Side-chain changes in a minibinder directed at a PTS sugar transporter IIB protein

The starting design is a helical minibinder of 80 residues that has no reliably predicted position on its target, the IIB component of a PTS sugar transporter from Bacillota. All structures and binding changes described here are computed predictions, not measurements.

Target sequence: MKDKVHVLFVCGYGVGSSAISESIVKKALVAEGINAEVKHTAVGEMPSMKDWTDIIAISTKLAEGVTFQPEEHVIKVVNIMDGKGIAASISKIVDEYFPDARVK

Starting binder sequence: SEEEIDEFLDMIRAIKDPEQVVEILENMLKLLEKHPEEVSDDFADEVLDELREQAERLGSEEALRLVRKAERYLRRRRRQ

Co-folded model of the target and the binder:
Amino acid sequence: MKDKVHVLFVCGYGVGSSAISESIVKKALVAEGINAEVKHTAVGEMPSMKDWTDIIAISTKLAEGVTFQPEEHVIKVVNIMDGKGIAASISKIVDEYFPDARVK
Amino acid sequence: SEEEIDEFLDMIRAIKDPEQVVEILENMLKLLEKHPEEVSDDFADEVLDELREQAERLGSEEALRLVRKAERYLRRRRRQ
Repeated sequence: MKDKVHVLFVCGYGVGSSAISESIVKKALVAEGINAEVKHTAVGEMPSMKDWTDIIAISTKLAEGVTFQPEEHVIKVVNIMDGKGIAASISKIVDEYFPDARVK
Repeated sequence: SEEEIDEFLDMIRAIKDPEQVVEILENMLKLLEKHPEEVSDDFADEVLDELREQAERLGSEEALRLVRKAERYLRRRRRQ
């Protein structure tokens, strides 16, 4: 039973912009009552993070160049700064596949 | 790189909800205070300039207050 989900955030922007987006998403996940760890990475580093990752949040632009396996939980993001929208999408995956990560 | 920051700035320019500008500023202030190594001074200056312009376009006095707070923080940080 997994009581903490690992979210990998992939946006293709520089380290500072990814850090801002990660901070926004972390805050929104806490507000949704989801126990999560969030890391950001570049698209080229995604394979090295595969075993750590439960949910991929990736910009729609970068997603066009990536082939995902059917078992991967992928959220395609238009606005990387929309913490509420991203957290809502993550919440749906958590409720279906990782219900123990919901904070009681 | 300049291309990466330009795309991020373009996303800021597209914001239509002033509350989203406030949210970005609040999280940026948190990062500047608690994880300063993740945000360089040059990056922060460029992002704040764009956030100020967007806050003005949207008429958000709260966002403008947060911009001024972040600018004061960056001035203090540069002295050290």

Each step makes substitutions in the parent sequence, meaning the best binder so far, and is judged against that parent.

The first step makes E4D, in a loop near the binder's amino terminus, and E23R, in helix 2. Without a settled pose, neither glutamate has an identifiable partner. The variant is predicted to bind more weakly than the parent and is dropped. It too lacks a dependable pose, so contacts offer no explanation.

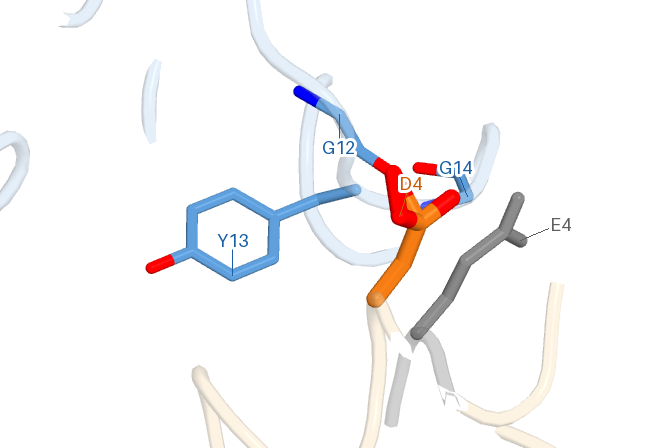
E4D beside target G12, Y13 and G14, with the old side chain in gray, the new one in orange and target residues in blue. Dashes in these pictures mark polar contacts in a single prediction; a bond that most other predictions lack is treated as absent in the text.

The second step combines I12D in helix 1 with E38D in a loop. The computed result is weaker binding, and the parent stays. The pose remains uncertain, though exchanging a hydrophobic isoleucine for a charged aspartate may disturb the helix.

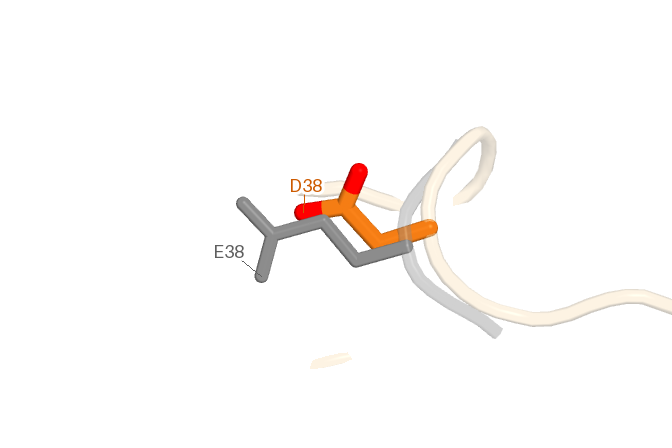
E38D, with the old binder laid onto the new pose and no target residue near enough to draw.

The third step makes M28L in helix 2 and F43H in helix 3. This binder is expected to hold the target more loosely and is discarded. Histidine offers a more polar ring than phenylalanine, but no reliable interface shows whether that matters.

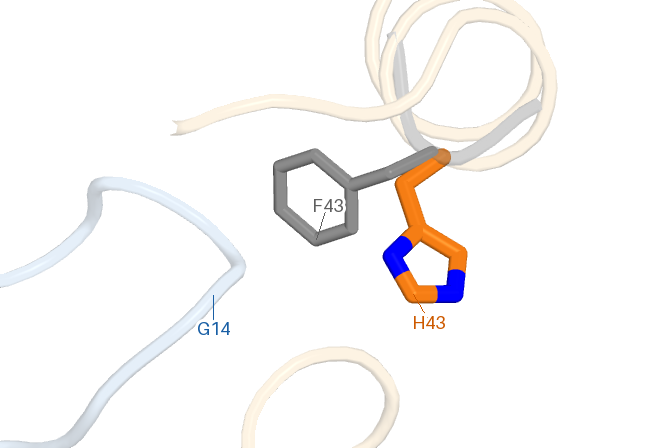
F43H near target G14, with the old binder superposed on the new pose.

The fourth step adds a hydroxyl in helix 1 through F8Y and removes a ring through F43V. Against the parent, predicted binding is weaker, and neither substitution is kept. The binder's placement is still unresolved, as is the cause.

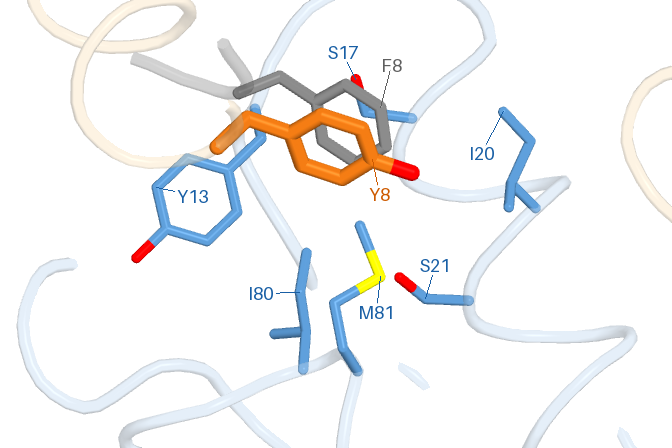
F8Y with target Y13, S17, I20, S21, I80 and M81.

The fifth step makes helix 2 more hydrophobic with E23Y and N27V. Computation gives weaker binding, so the parent stands. The added nonpolar surface does not establish a pose.

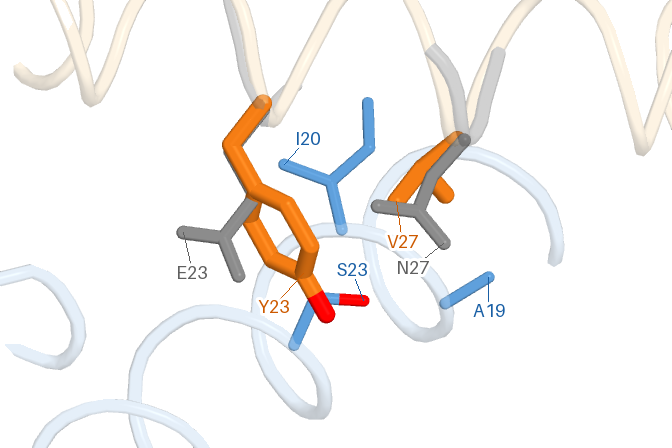
N27V and E23Y near target A19, I20 and S23, with the old binder laid onto the new pose.

The sixth step introduces a ring with E23F and trades another for a positive charge with F43K. The variant is modelled as binding more loosely and is set aside, again without trustworthy contacts to interpret.

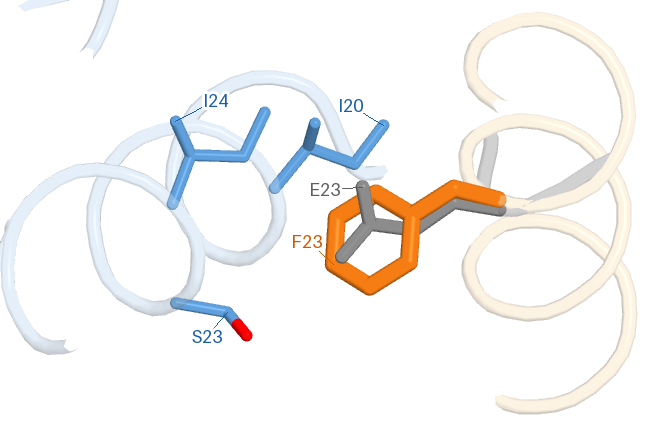
E23F near target I20, S23 and I24, with the old binder superposed on the new pose.

The seventh step pairs N27V with the charge reversal E23K. Variant and parent are predicted to bind about equally, and the parent is retained. Alongside V27, lysine thus fares better at binder position 23 than tyrosine does, although the uncertain pose hides the reason.

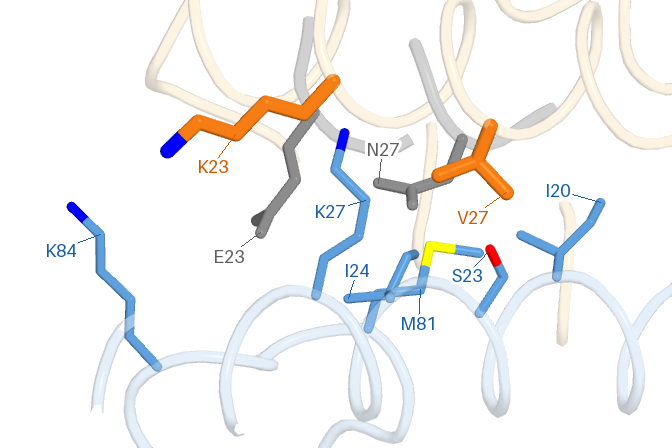
N27V and E23K with target I20, S23, I24, K27, M81 and K84.

The eighth step combines F8D with I24L and N27D in helix 2. The computed outcome is weaker binding, and all three are dropped. The loss of a large hydrophobic ring could contribute, but there is no settled interface to confirm it.

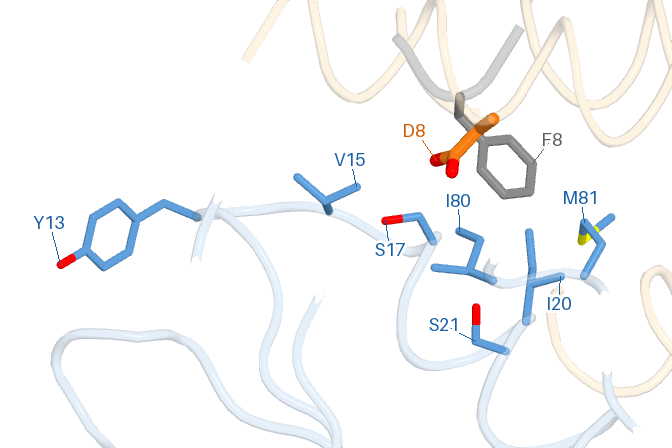
F8D among target Y13, V15, S17, I20, S21, I80 and M81.

The ninth step makes F8M in helix 1, with I24T and K30R in helix 2. This binder is expected to bind more loosely and is not kept. With its position undetermined, the effects of the flexible methionine, polar threonine and larger arginine cannot be traced.

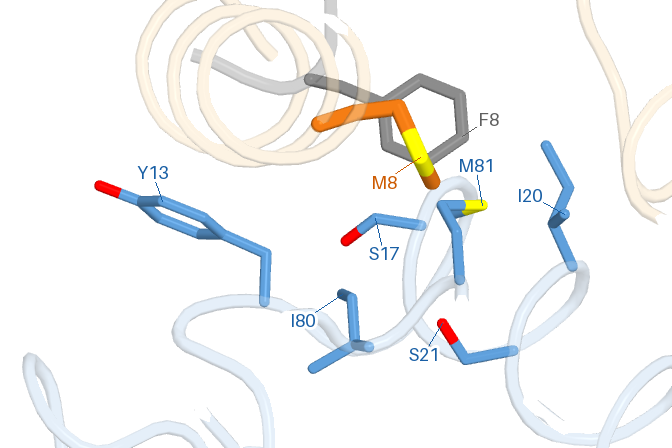
F8M among target Y13, S17, I20, S21, I80 and M81.

The tenth step places a charge in helix 2 with L31R and makes helix 3 less aromatic with F43I. Relative to the parent, predicted binding weakens, so the starting design remains the parent. No dependable pose emerges to account for the decline.

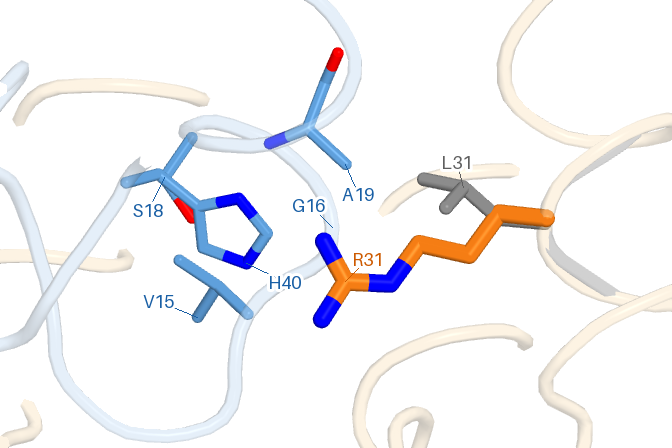
L31R near target V15, G16, S18, A19 and H40, with the old binder laid onto the new pose.

The eleventh step, E4D with I24V, removes one carbon from each of two side chains that have no assignable partners. Computation gives tighter binding, and the variant becomes the parent sequence. A pose can now be read, in which binder V24 rests against target M81 and binder D4 grazes target Y13. Valine may let helix 2 settle against the methionine while staying nonpolar. That would fit the declines seen with the larger leucine and the polar threonine at this position, but each of those variants carries other changes, and none isolates I24V or E4D.

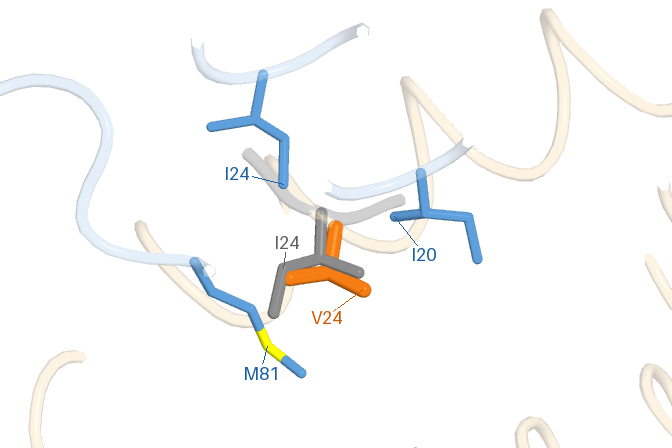
I24V with target I20, I24 and M81.

The twelfth step makes N27A and K34E, both in helix 2. Binder N27 hydrogen-bonds to target S23 and lies against target S23 and I24, whereas K34 has no persistent partner. The variant is predicted to bind more tightly, and both substitutions are carried forward. A27 keeps the contact with target I24, and E34 remains unengaged. The hydrogen bond to S23 disappears, as does one from binder E7 to target Y13. A small, helix-favoring alanine may sit more comfortably against the target helix, although the charge reversal could also contribute. A predicted interface can evidently improve while losing hydrogen bonds.

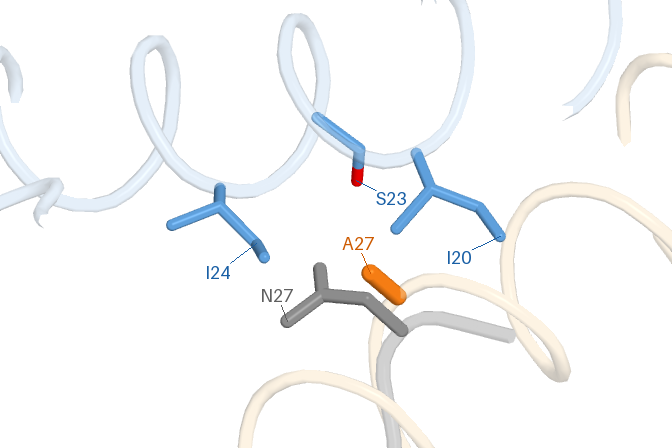
N27A with target I20, S23 and I24.

The thirteenth step combines E7G with E38D. Binder E7, in helix 1, lies against target Y13 and forms a salt bridge with target K61, while binder E38 contacts target V15 and A19. Predicted binding is about the same as for the parent, which is retained. G7 only brushes Y13 and has no salt bridge, and D38 keeps the glutamate's partners. Elsewhere, binder E3 gains hydrogen bonds to the backbone of target V15 and G16, and the backbone of binder D4 bonds to that of target Y13. These gains may offset what glycine gives up.

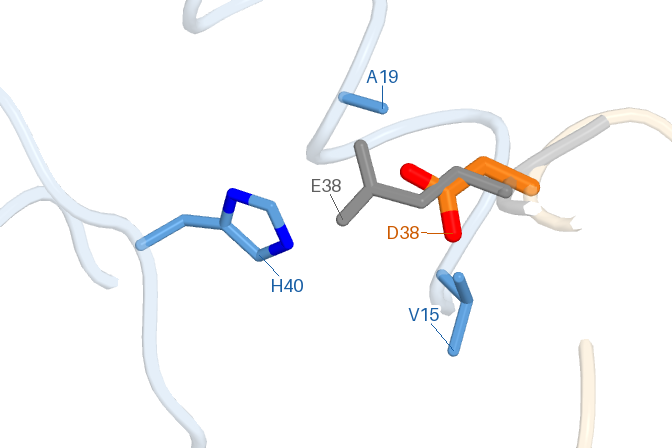
E38D with target V15, A19 and H40.

The fourteenth step makes F8Y and Q20R. Binder F8 nestles among target S17, I20, I80 and M81, and binder Q20, in helix 2, makes glancing contact with target N79, M81 and D82. Computed binding is essentially unaltered, so neither change is adopted. R20 lies along target M81 and D82 and forms a salt bridge with the latter, while Y8 loses contact with target I20. A gain at one position may cancel a loss at the other, or both effects may be small.

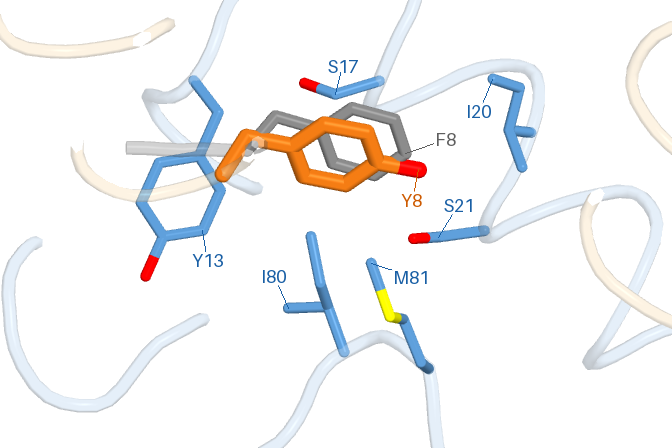
F8Y surrounded by target Y13, S17, I20, S21, I80 and M81.

The fifteenth step combines F8W with F43V. Binder F8 occupies the same largely hydrophobic patch, and binder F43 covers target G16, S17 and I20. This variant is expected to bind far more loosely and is rejected. W8 keeps the phenylalanine's partners, but V43 makes no lasting contact. The salt bridge from binder E7 to target K61 also goes, along with the contacts of binder M11 with target Y13 and binder E38 with target A19. Valine is probably too short to cover the helix surface left open by target G16, though the bulkier tryptophan may also displace its neighbors.

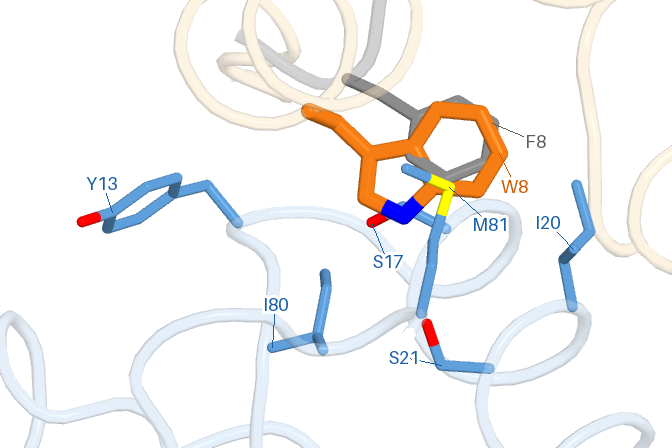
F8W with target Y13, S17, I20, S21, I80 and M81.

The sixteenth step changes two loop residues, I15M and E38L. Binder I15 scarcely reaches target M81, and E38 lies against target V15 and A19. Compared with the parent, the variant is predicted to bind more tightly, and it takes over as parent. Binder M15 now presses against M81, while L38 retains the glutamate's partners. Methionine's length plausibly closes a gap, and leucine is a better chemical match for valine and alanine than a carboxylate is. Either substitution, or both, could supply the gain.

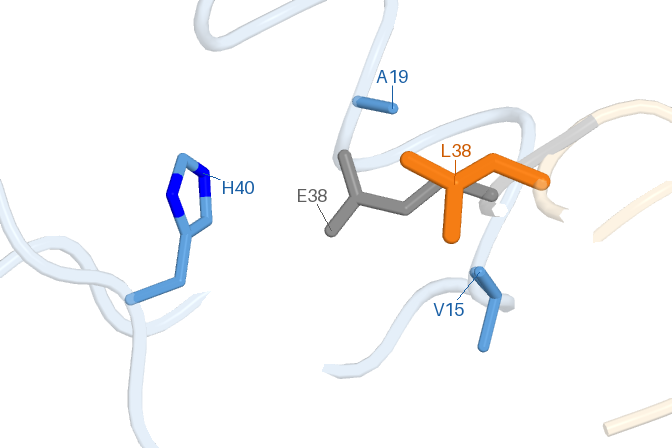
E38L with target V15, A19 and H40.

The seventeenth step makes M11E and E23R. Binder M11, in helix 1, contacts target Y13, N79, I80 and M81, while binder E23 only skims target I24. Computation gives much weaker binding, and the parent stays. E11 hydrogen-bonds to Y13 and still touches M81 but loses N79 and I80, and R23 remains marginal. Binder F8 also loses target I80, and binder V24 loses target M81. The likeliest inference is that a charge suits this hydrophobic cluster poorly and a hydrogen bond cannot repay the cost of shedding its water, although E23R may share responsibility.

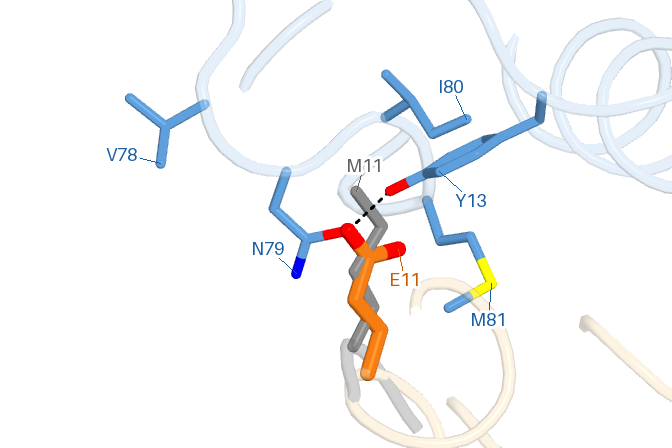
M11E with target Y13, V78, N79, I80 and M81.

The eighteenth step combines E7D, M11L and E62K. Binder E7 touches target Y13 and pairs with target K61, M11 spans target Y13 and N79 to M81, and E62, in helix 4, has no steady partner. The variant is predicted to bind more tightly and becomes the parent. D7 stays against Y13 without the salt bridge, L11 touches only Y13 and M81, and K62 remains unengaged. Binder F8 gains contact with target Y13. Leucine, unlike glutamate, keeps position 11 nonpolar and may leave room for the two rings to meet, but the three substitutions are not tested separately.

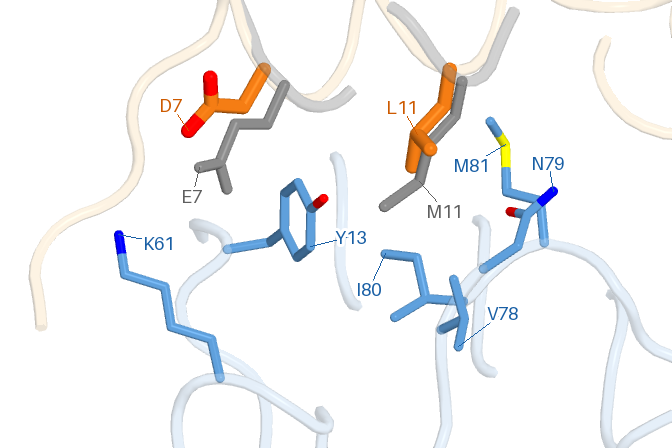
M11L and E7D with target Y13, K61, V78, N79, I80 and M81.

This variant is the best design overall, with a confidently modelled interface and far better predicted binding than the start. It carries E4D, E7D, M11L, I15M, I24V, N27A, K34E, E38L and E62K.

Final binder sequence: SEEDIDDFLDLIRAMKDPEQVVEVLEAMLKLLEEHPELVSDDFADEVLDELREQAERLGSEKALRLVRKAERYLRRRRRQ

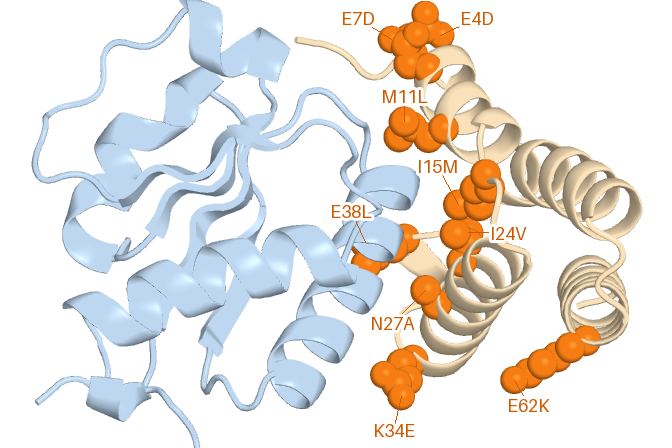
The final complex, with the target in pale blue, the binder in pale orange and side chains that differ from the start as orange spheres.

For this target, the predictions favor hydrophobic coverage of two adjoining surfaces. At the target loops bearing Y13, I80 and M81, they favor phenylalanine at binder position 8, which also reaches target S17 and I20, supported by nonpolar L11 and M15. Along the target helix from V15 to I20, they favor phenylalanine at binder position 43 and leucines at 31 and 38. Small side chains at binder positions 24 and 27 accompany predicted gains, although neither is among the main final contacts.

Acidic residues border this core in the model. Binder E3 touches target G14 and hydrogen-bonds to target S17, D7 rests on target Y13, E23 meets target I24, and E26 forms a salt bridge with target K27. Additional polar bonds do not reliably improve computed binding. With the caution that every substitution is tested in combination, the predictions argue against placing charge at binder positions 8, 11 or 31 and against giving up the phenylalanine at position 43.